# Side-chain replacements in a minibinder against a nattectin-like lectin

A glutamate sat at the centre of the site, its charged side chain projecting from a helix among leucines and a phenylalanine, with aspartates farther out. The target was the galactose-specific lectin nattectin-like from Syngnathidae, and the binder was a helical minibinder of 82 residues.

Target sequence: MAFVPRLLVLLYGFAGLLTGARSFYFTHWKKIAVNNCPYGWTQLNSKCYIYQSDPRIFADAEDVCNIIGGNLVSIRDDLENTFVLELALEGGNDGEYWIGYNDNLEPDTFIWTDGTMPGFENYKTSTIVPEPNSANGNCVEVDDDDGEWQTESCMDSNPYVCIRDVFMKMSR

Starting binder: SPIEEAEEYFDLAEREALAILEGQSDRERTRRFFRYAAKIRSLFRETPEDDPQTKARLFDMFKAALARFRRGLRAQAERRAQ

This is the structural model for those sequences.
């Protein structure tokens, strides 16, 4: 009675009769999994980033990021800040760009639109009036000359950077 | 010449990017890199549109510096993740 062959054949094929075949498959899958961002997005660690060159007011920029599966970029340390700056410059940024930092919900309490806990900040320190300065606005932009942050009117139009998580599962 | 001046800044920028790639990253080195890259970008902006060969060469140098620096950032990120 040839009643077992389907399960046995699948196990035989995938378990790899031989370590060589299994090793090749495992290595190939690892290479595919390393690039876990959608087309056009750039990966750093577990995150994906994309520069958007069309200027938009802060709310509209956040809306576009949401539509393409992310948020305005959140920044957790100096390496990430520098990476986002390099990405914007490579995309042709000339001036400022939006990041997701803002105090629109509660004045002087800055939050990231993606819910990342506040901690790292990179405000300009050479200004006569200290940053952040809510009199200049409630949204945070980055100066592409030095990667330093400043407040600005949320109604100004800037290019921007979006962030999202890498895919959580490998796709077949 | 603007090309010769840009070549000096390019060499300086590449030294910083290489050091970052090799694990000698710090905030001051990153600041120096962007200062040198900004000089190349400034030379590109100052070059008249009627000299497209010089503008193209300057832009290519600027992009090459950024590409090298990105490789350094990726290497640093990989080291931090371990």
């Amino acid at each position: 009675m040839a009643f077992v062959p389907r399960l046995l054949v699948l196990l035989y094929g995938f378990a790899g009769l031989l370590t060589g075949a299994r090793s090749f498959y495992f290595t190939h899958w690892k290479k595919i999994a390393v690039n876990n961002c959608p087309y056009g997005w750039t990966q750093l660690n577990s995150k994906c980033y994309i520069y958007q060159s069309d200027p938009r007011i802060f709310a509209d920029a956040e809306d576009v990021c949401n539509i393409i599966g992310g948020n305005l970029v959140s920044i957790r340390d100096d390496l990430e800040n520098t990476f986002v700056l390099e990405l914007a410059l490579e995309g042709g940024n000339d001036g400022e760009y939006w990041i997701g930092y803002n105090d629109n919900l509660e004045p002087d309490t800055f939050i990231w639109t993606d819910g990342t806990m506040p901690g790292f900040e990179n405000y300009k320190t050479s200004t006569i009036v200290p940053e952040p300065n809510s009199a200049n606005g409630n949204c945070v932009e980055v100066d592409d000359d030095d990667g330093e942050w400043q407040t600005e009117s949320c109604m100004d139009s800037n290019p921007y950077v979006c962030i999202r998580d890498v895919f959580m599962k490998m796709s077949r | 010449s603007p090309i010769e001046e840009a070549e000096e800044y390019f060499d300086l920028a590449e030294r910083e990017a290489l050091a970052i790639l090799e694990g000698q990253s710090d905030r001051e080195r990153t600041r120096r890199f962007f200062r040198y890259a900004a000089k190349i970008r400034s030379l590109f902006r100052e070059t008249p549109e009627d000299d497209p060969q010089t503008k193209a060469r300057l832009f290519d140098m600027f992009k090459a510096a950024l590409a090298r620096f990105r490789r350094g950032l990726r290497a640093q990120a990989e080291r931090r993740a371990q």

All structures and binding outcomes here were computed, and none was measured in an experiment. Each variant was made from the incumbent, the best design up to that point. The starting binder faced the target with its second and third helices.

## 1. Positions 27, 63 and 80

Changing arginine 27 to proline, lysine 63 to isoleucine and arginine 80 to glutamate impaired predicted binding. Binder Arg80 had formed salt bridges with target Asp77 and Asp78 and rested on target Leu79. Binder Arg27 had only grazed target Asp78, and position 63 had no persistent partner. The variant could not be placed reliably. Repulsion between carboxylates and a proline disturbing helix 2 were both plausible causes.

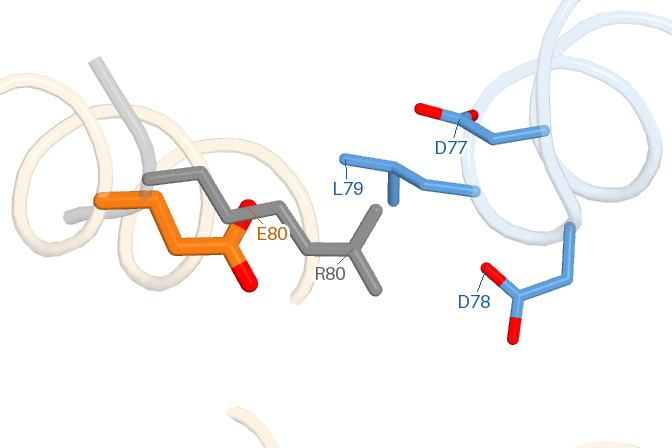
Arginine 80 to glutamate, overlaid on the earlier pose beside target Asp77, Asp78 and Leu79, with the old side chain gray, the new one orange and target residues blue. In every panel, a dashed line is a polar contact in that particular model; the text counts only contacts that most of the models share.

## 2. Positions 66, 69 and 74

With leucine 66 changed to histidine, phenylalanine 69 to tryptophan and arginine 74 to alanine, the modelled interaction was undermined. Binder Leu66 had lain against target Glu86 and Leu89, binder Phe69 had covered target Thr82, and binder Arg74 had hydrogen-bonded to the backbone of target Gln43. No dependable complex emerged. Added polarity or bulk may have spoiled the packing of helix 3, but the effects could not be separated.

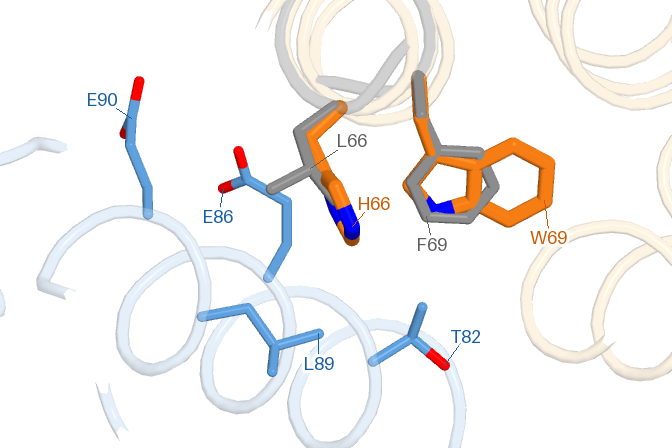
Leucine 66 to histidine and phenylalanine 69 to tryptophan, overlaid on the earlier pose beside target Thr82, Glu86, Leu89 and Glu90.

## 3. Position 45

The arginine 45 to aspartate variant, modelled with the target, was seemingly a weaker binder. The arginine had formed a salt bridge with target Asp94. Although the new geometry was uncertain, this lone replacement suggested that exchanging an attractive charge for a repulsive one was costly here.

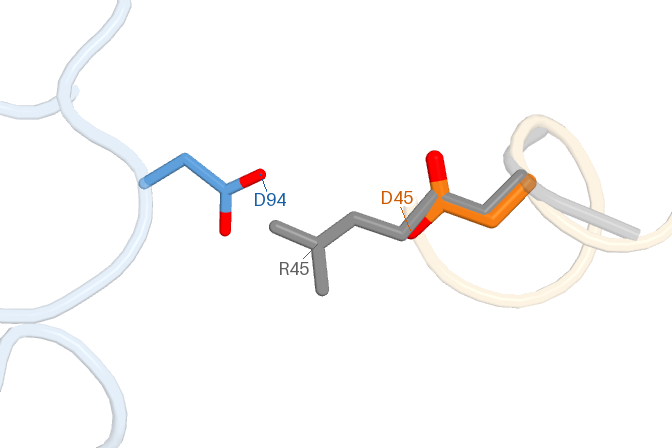
Arginine 45 to aspartate, overlaid on the earlier pose beside target Asp94.

## 4. Positions 27, 45 and 80

The binder bearing arginine 27 to proline, arginine 45 to lysine and arginine 80 to tyrosine was predicted to engage the target less tightly than the incumbent did. Its placement was unresolved. Lysine kept a charge suited to target Asp94, so suspicion fell more on the proline, or on the loss of a positive partner for target Asp77 and Asp78.

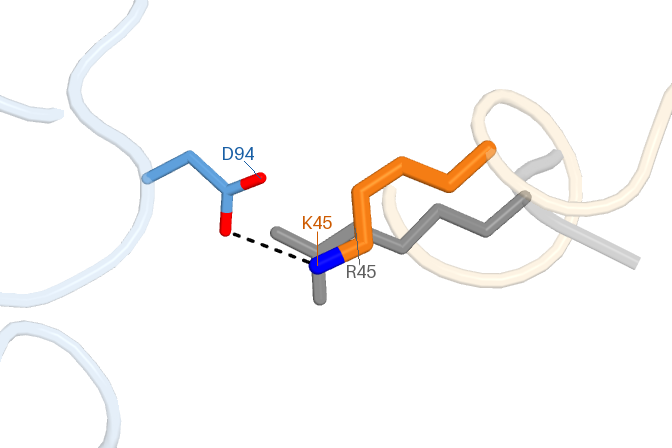
Arginine 45 to lysine, with target Asp94.

## 5. Positions 34 and 66

Changing phenylalanine 34 to leucine and leucine 66 to alanine weakened computed binding. The binder's ring had spanned target Thr82, Leu85 and Leu89, while binder Leu66 met the last of these from the neighbouring helix. The smaller side chains probably left this largely nonpolar patch less covered, though no trustworthy structure was available to confirm it.

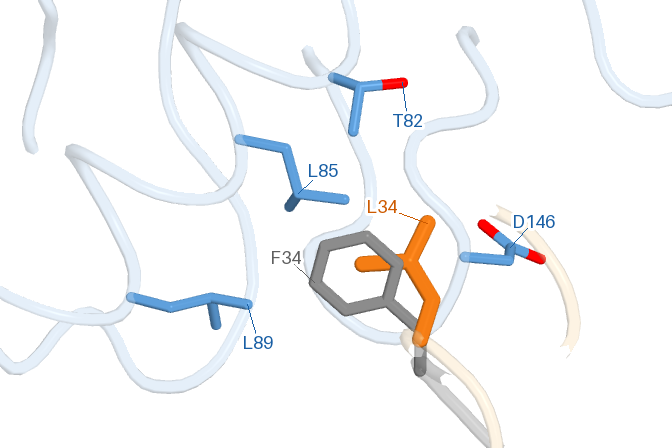
Phenylalanine 34 to leucine, with target Thr82, Leu85, Leu89 and Asp146.

## 6. Positions 27, 53 and 74

With arginine 27 changed to lysine, glutamine 53 to glutamate and arginine 74 to leucine, the predicted interaction was greatly reinforced. Binder Lys27 formed a salt bridge with target Asp78, which the arginine had merely brushed. Leucine at 74 gave up the backbone hydrogen bond and lightly touched target Gln43, Leu44 and Phe83. Position 53 made no lasting contact before or after. Elsewhere, binder Phe69 gained packing against target Glu86, and binder Leu73 lost it with target Leu79.

The new ion pair, or a nonpolar side chain beside a nonpolar patch, could have explained the gain, but neither was tested alone. This variant became the incumbent, with all three replacements.

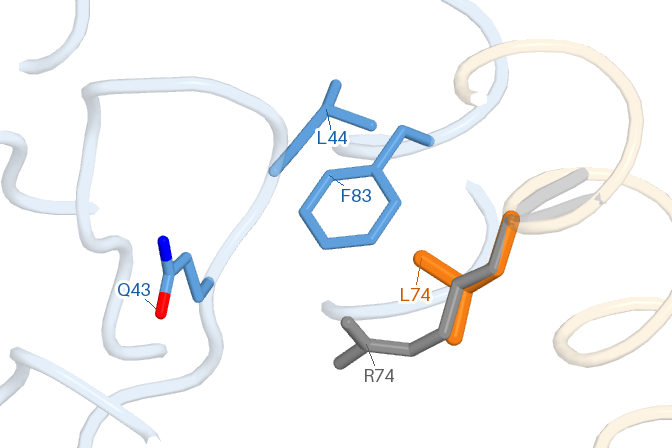
Arginine 74 to leucine, with the old binder overlaid on the new pose beside target Gln43, Leu44 and Phe83.

## 7. Position 41

The arginine 41 to leucine variant appeared, when modelled, to be a much weaker binder. The arginine had hydrogen-bonded to the backbone of target Asn93 and formed salt bridges with target Asp144 and Asp145, linking separate loops. Leucine offered neither a charge nor a side-chain donor, which likely explained why no convincing complex formed.

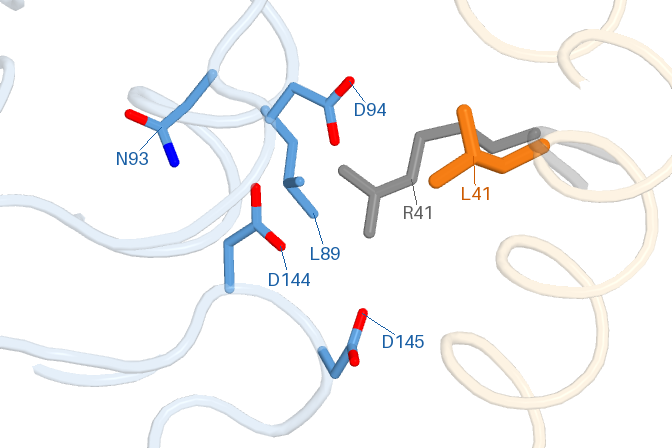
Arginine 41 to leucine, overlaid on the earlier pose beside target Asn93, Asp94, Asp144 and Asp145.

## 8. Positions 27, 45 and 78

The binder bearing lysine 27 to tyrosine, arginine 45 to leucine and glutamate 78 to lysine was expected to hold the target far less tightly than the incumbent did. The first two replacements removed the positive partners of target Asp78 and Asp94. The binder's own Glu78 had only skimmed target Lys31. Lost salt bridges seemed the likeliest cause, although the variant's contacts could not be established.

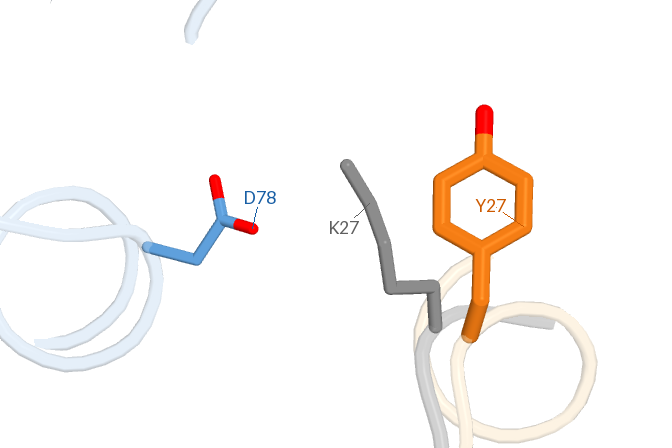
Lysine 27 to tyrosine, overlaid on the earlier pose beside target Asp78.

## 9. Position 69

Changing phenylalanine 69 to leucine greatly improved predicted binding. The ring had pressed against target Thr82 and Glu86, whereas leucine kept only the threonine contact, and the binder shifted. Binder Thr30 gained packing against target Asp78, as did binder Arg41 against target Asp145. Binder Phe34 left target Thr82, Leu85 and Leu89 for target Asp146.

The local contacts did not explain so large a gain. A smaller nonpolar side chain perhaps let the helices seat more comfortably. Leu69 was carried forward in the new incumbent.

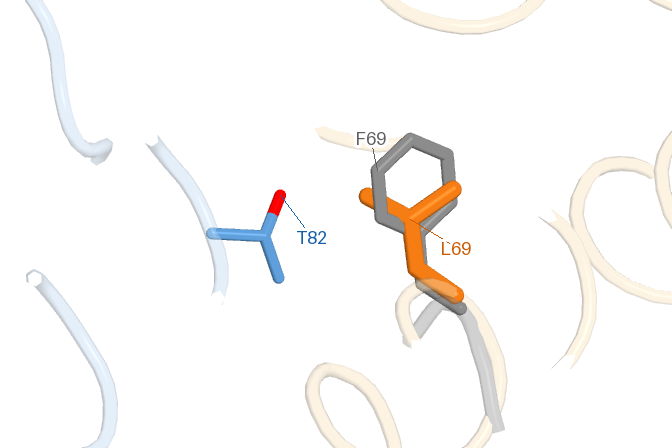
Phenylalanine 69 to leucine, with the old binder overlaid on the new pose beside target Thr82.

## 10. Position 66

Due to the change of leucine 66 to phenylalanine, the computed interaction was severely undermined. In the shifted incumbent, the leucine had nestled against target Leu85 and Glu86. The variant found no well-defined placement. Since both side chains were hydrophobic, the larger, flat ring probably fitted poorly against the target helix.

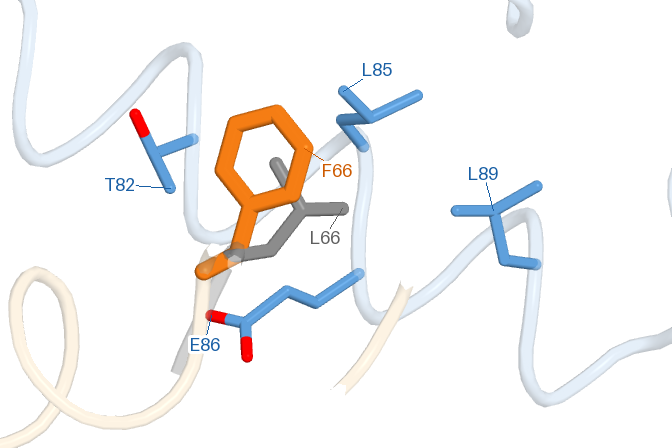
Leucine 66 to phenylalanine, overlaid on the earlier pose beside target Thr82, Leu85, Glu86 and Leu89.

## 11. Positions 45 and 59

The variant with arginine 45 to lysine and phenylalanine 59 to tryptophan was seemingly a stronger binder in the modelled complex. Binder Arg45 had by then been pairing with target Asp94, Asp144 and Asp145, and lysine kept only the first. Binder Phe59 had leaned on target Leu89, while tryptophan just brushed target Leu89 and Gly92.

The binder moved again. Its Thr30 traded target Asp78 for Thr82, its Phe34 returned from target Asp146 to Thr82 and Leu85, and its Arg41 lost packing against target Asp145 but kept the salt bridge. This reseating may have mattered more than the thinner local contacts. Neither replacement could be credited alone, and both passed into the new incumbent.

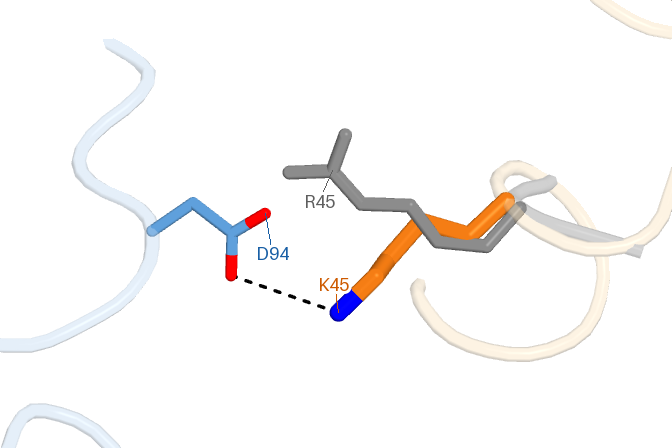
Arginine 45 to lysine, with the old binder overlaid on the new pose beside target Asp94.

## 12. Positions 45, 73 and 77

The binder bearing lysine 45 to arginine, leucine 73 to aspartate and alanine 77 to glutamate was predicted to engage the target much less tightly than the incumbent did. Binder Leu73 had sat among target Leu79, Thr82 and Phe83, with binder Ala77 just reaching target Leu44, Asn45 and Leu79. No reliable arrangement resulted. The cost of burying carboxylates on this oily surface seemed a better explanation than the conservative change facing target Asp94.

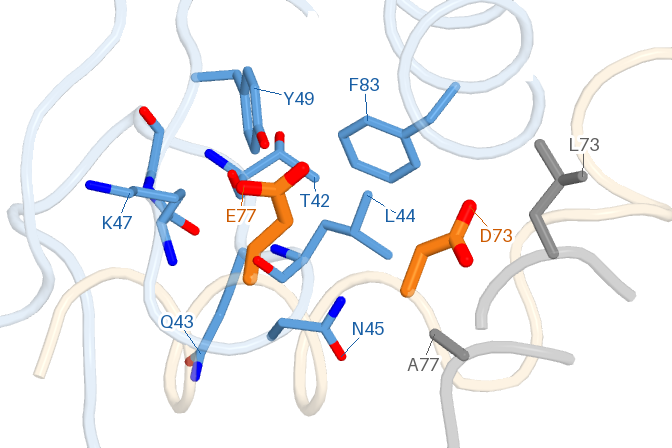
Leucine 73 to aspartate and alanine 77 to glutamate, overlaid on the earlier pose near target Gln43, Leu44, Asn45 and Phe83.

## 13. Positions 34, 45 and 70

Changing phenylalanine 34 to leucine, lysine 45 to arginine and arginine 70 to tyrosine sharply impaired predicted binding. Binder Arg70 had lain along target Glu86 and formed salt bridges with it and target Glu90. Tyrosine could not supply that charge, and leucine at 34 offered less surface to target Thr82, Leu85 and Leu89. Either loss might have contributed, but the complex was too uncertain to tell.

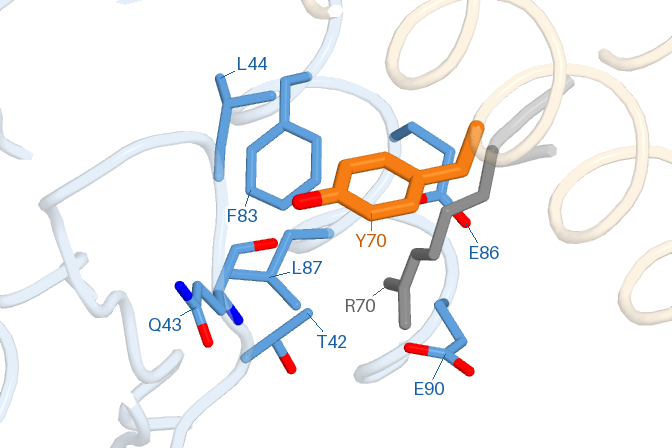
Arginine 70 to tyrosine, overlaid on the earlier pose near target Phe83, Glu86, Leu87 and Glu90.

## 14. Position 41

Due to the change of arginine 41 to histidine, the modelled interaction was greatly weakened. Histidine rested against target Asp94, but the hydrogen bond to the backbone of target Asn93 and the salt bridges with target Asp144 and Asp145 were gone. Being shorter and mostly uncharged, it pointed to the same inference as leucine had: these loops favored reach and positive charge.

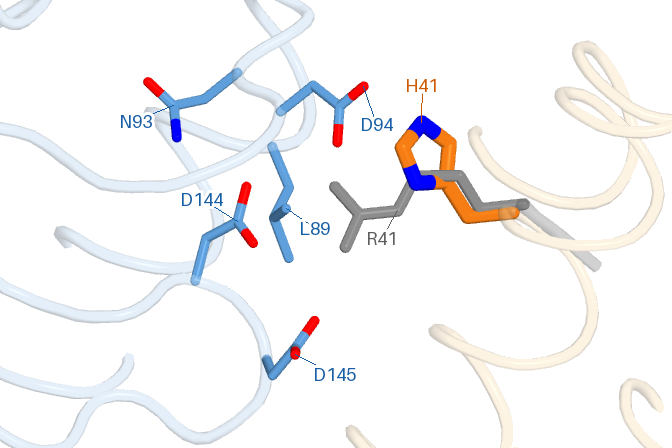
Arginine 41 to histidine, with target Asn93, Asp94, Asp144 and Asp145.

## 15. Positions 45, 69 and 70

The variant with lysine 45 to arginine, leucine 69 to serine and arginine 70 to leucine looked a far weaker binder when modelled. Binder Leu69 and Arg70 had both lain against target Glu86. Serine offered little nonpolar surface, and leucine at 70 could not pair with target Glu86 or Glu90. With no credible geometry and several changes at once, these remained probable causes only.

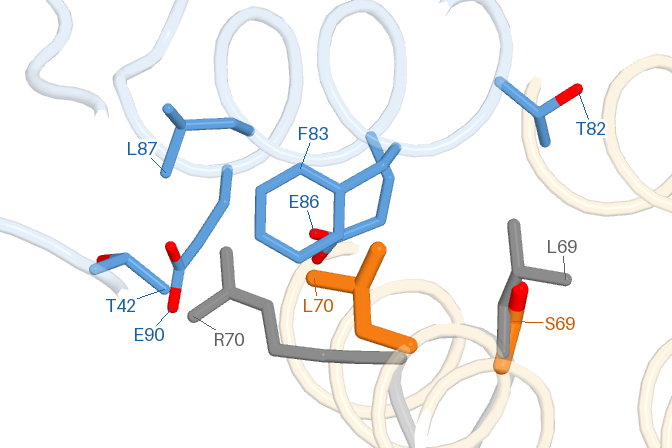
Arginine 70 to leucine and leucine 69 to serine, overlaid on the earlier pose near target Thr82, Phe83, Glu86 and Glu90.

## The resulting design and the target's preferences

Variant 11 was the best overall, with a confidently modelled interface and predicted binding far better than at the start. It carried Lys27, Lys45, Glu53, Trp59, Leu69 and Leu74.

Final binder: SPIEEAEEYFDLAEREALAILEGQSDKERTRRFFRYAAKIRSLFKETPEDDPETKARLWDMFKAALARLRRGLLAQAERRAQ

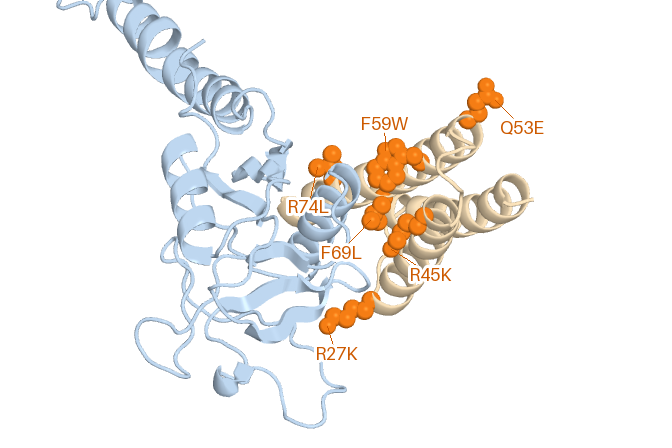
The whole final complex, with the target pale blue, the binder pale orange and side chains that differ from the start as orange spheres.

The predictions favored a nonpolar core fitted to the target helix. Binder Phe34 covered target Thr82, Leu85 and Leu89, binder Leu66 and Leu69 met target Glu86, and binder Leu73 met target Leu79, Thr82 and Phe83. The binder's Thr30, Phe62 and Gln76 completed this surface. Single replacements favored leucine over phenylalanine at both 66 and 69.

Around that core, the predictions favored positive side chains facing the target's acids. The evidence was clearest for arginine at binder position 41, opposite target Asp144 and Asp145, and for a basic residue over an acidic one at 45, opposite target Asp94. Support for binder Lys27, Arg70 and Arg80 came only from contacts and combined replacements. The changes to avoid were removing or reversing these charges and crowding the core with rings at 66 or 69. Less certainly, the predictions also disfavored a smaller side chain at 34, polar residues in the core and proline in helix 2.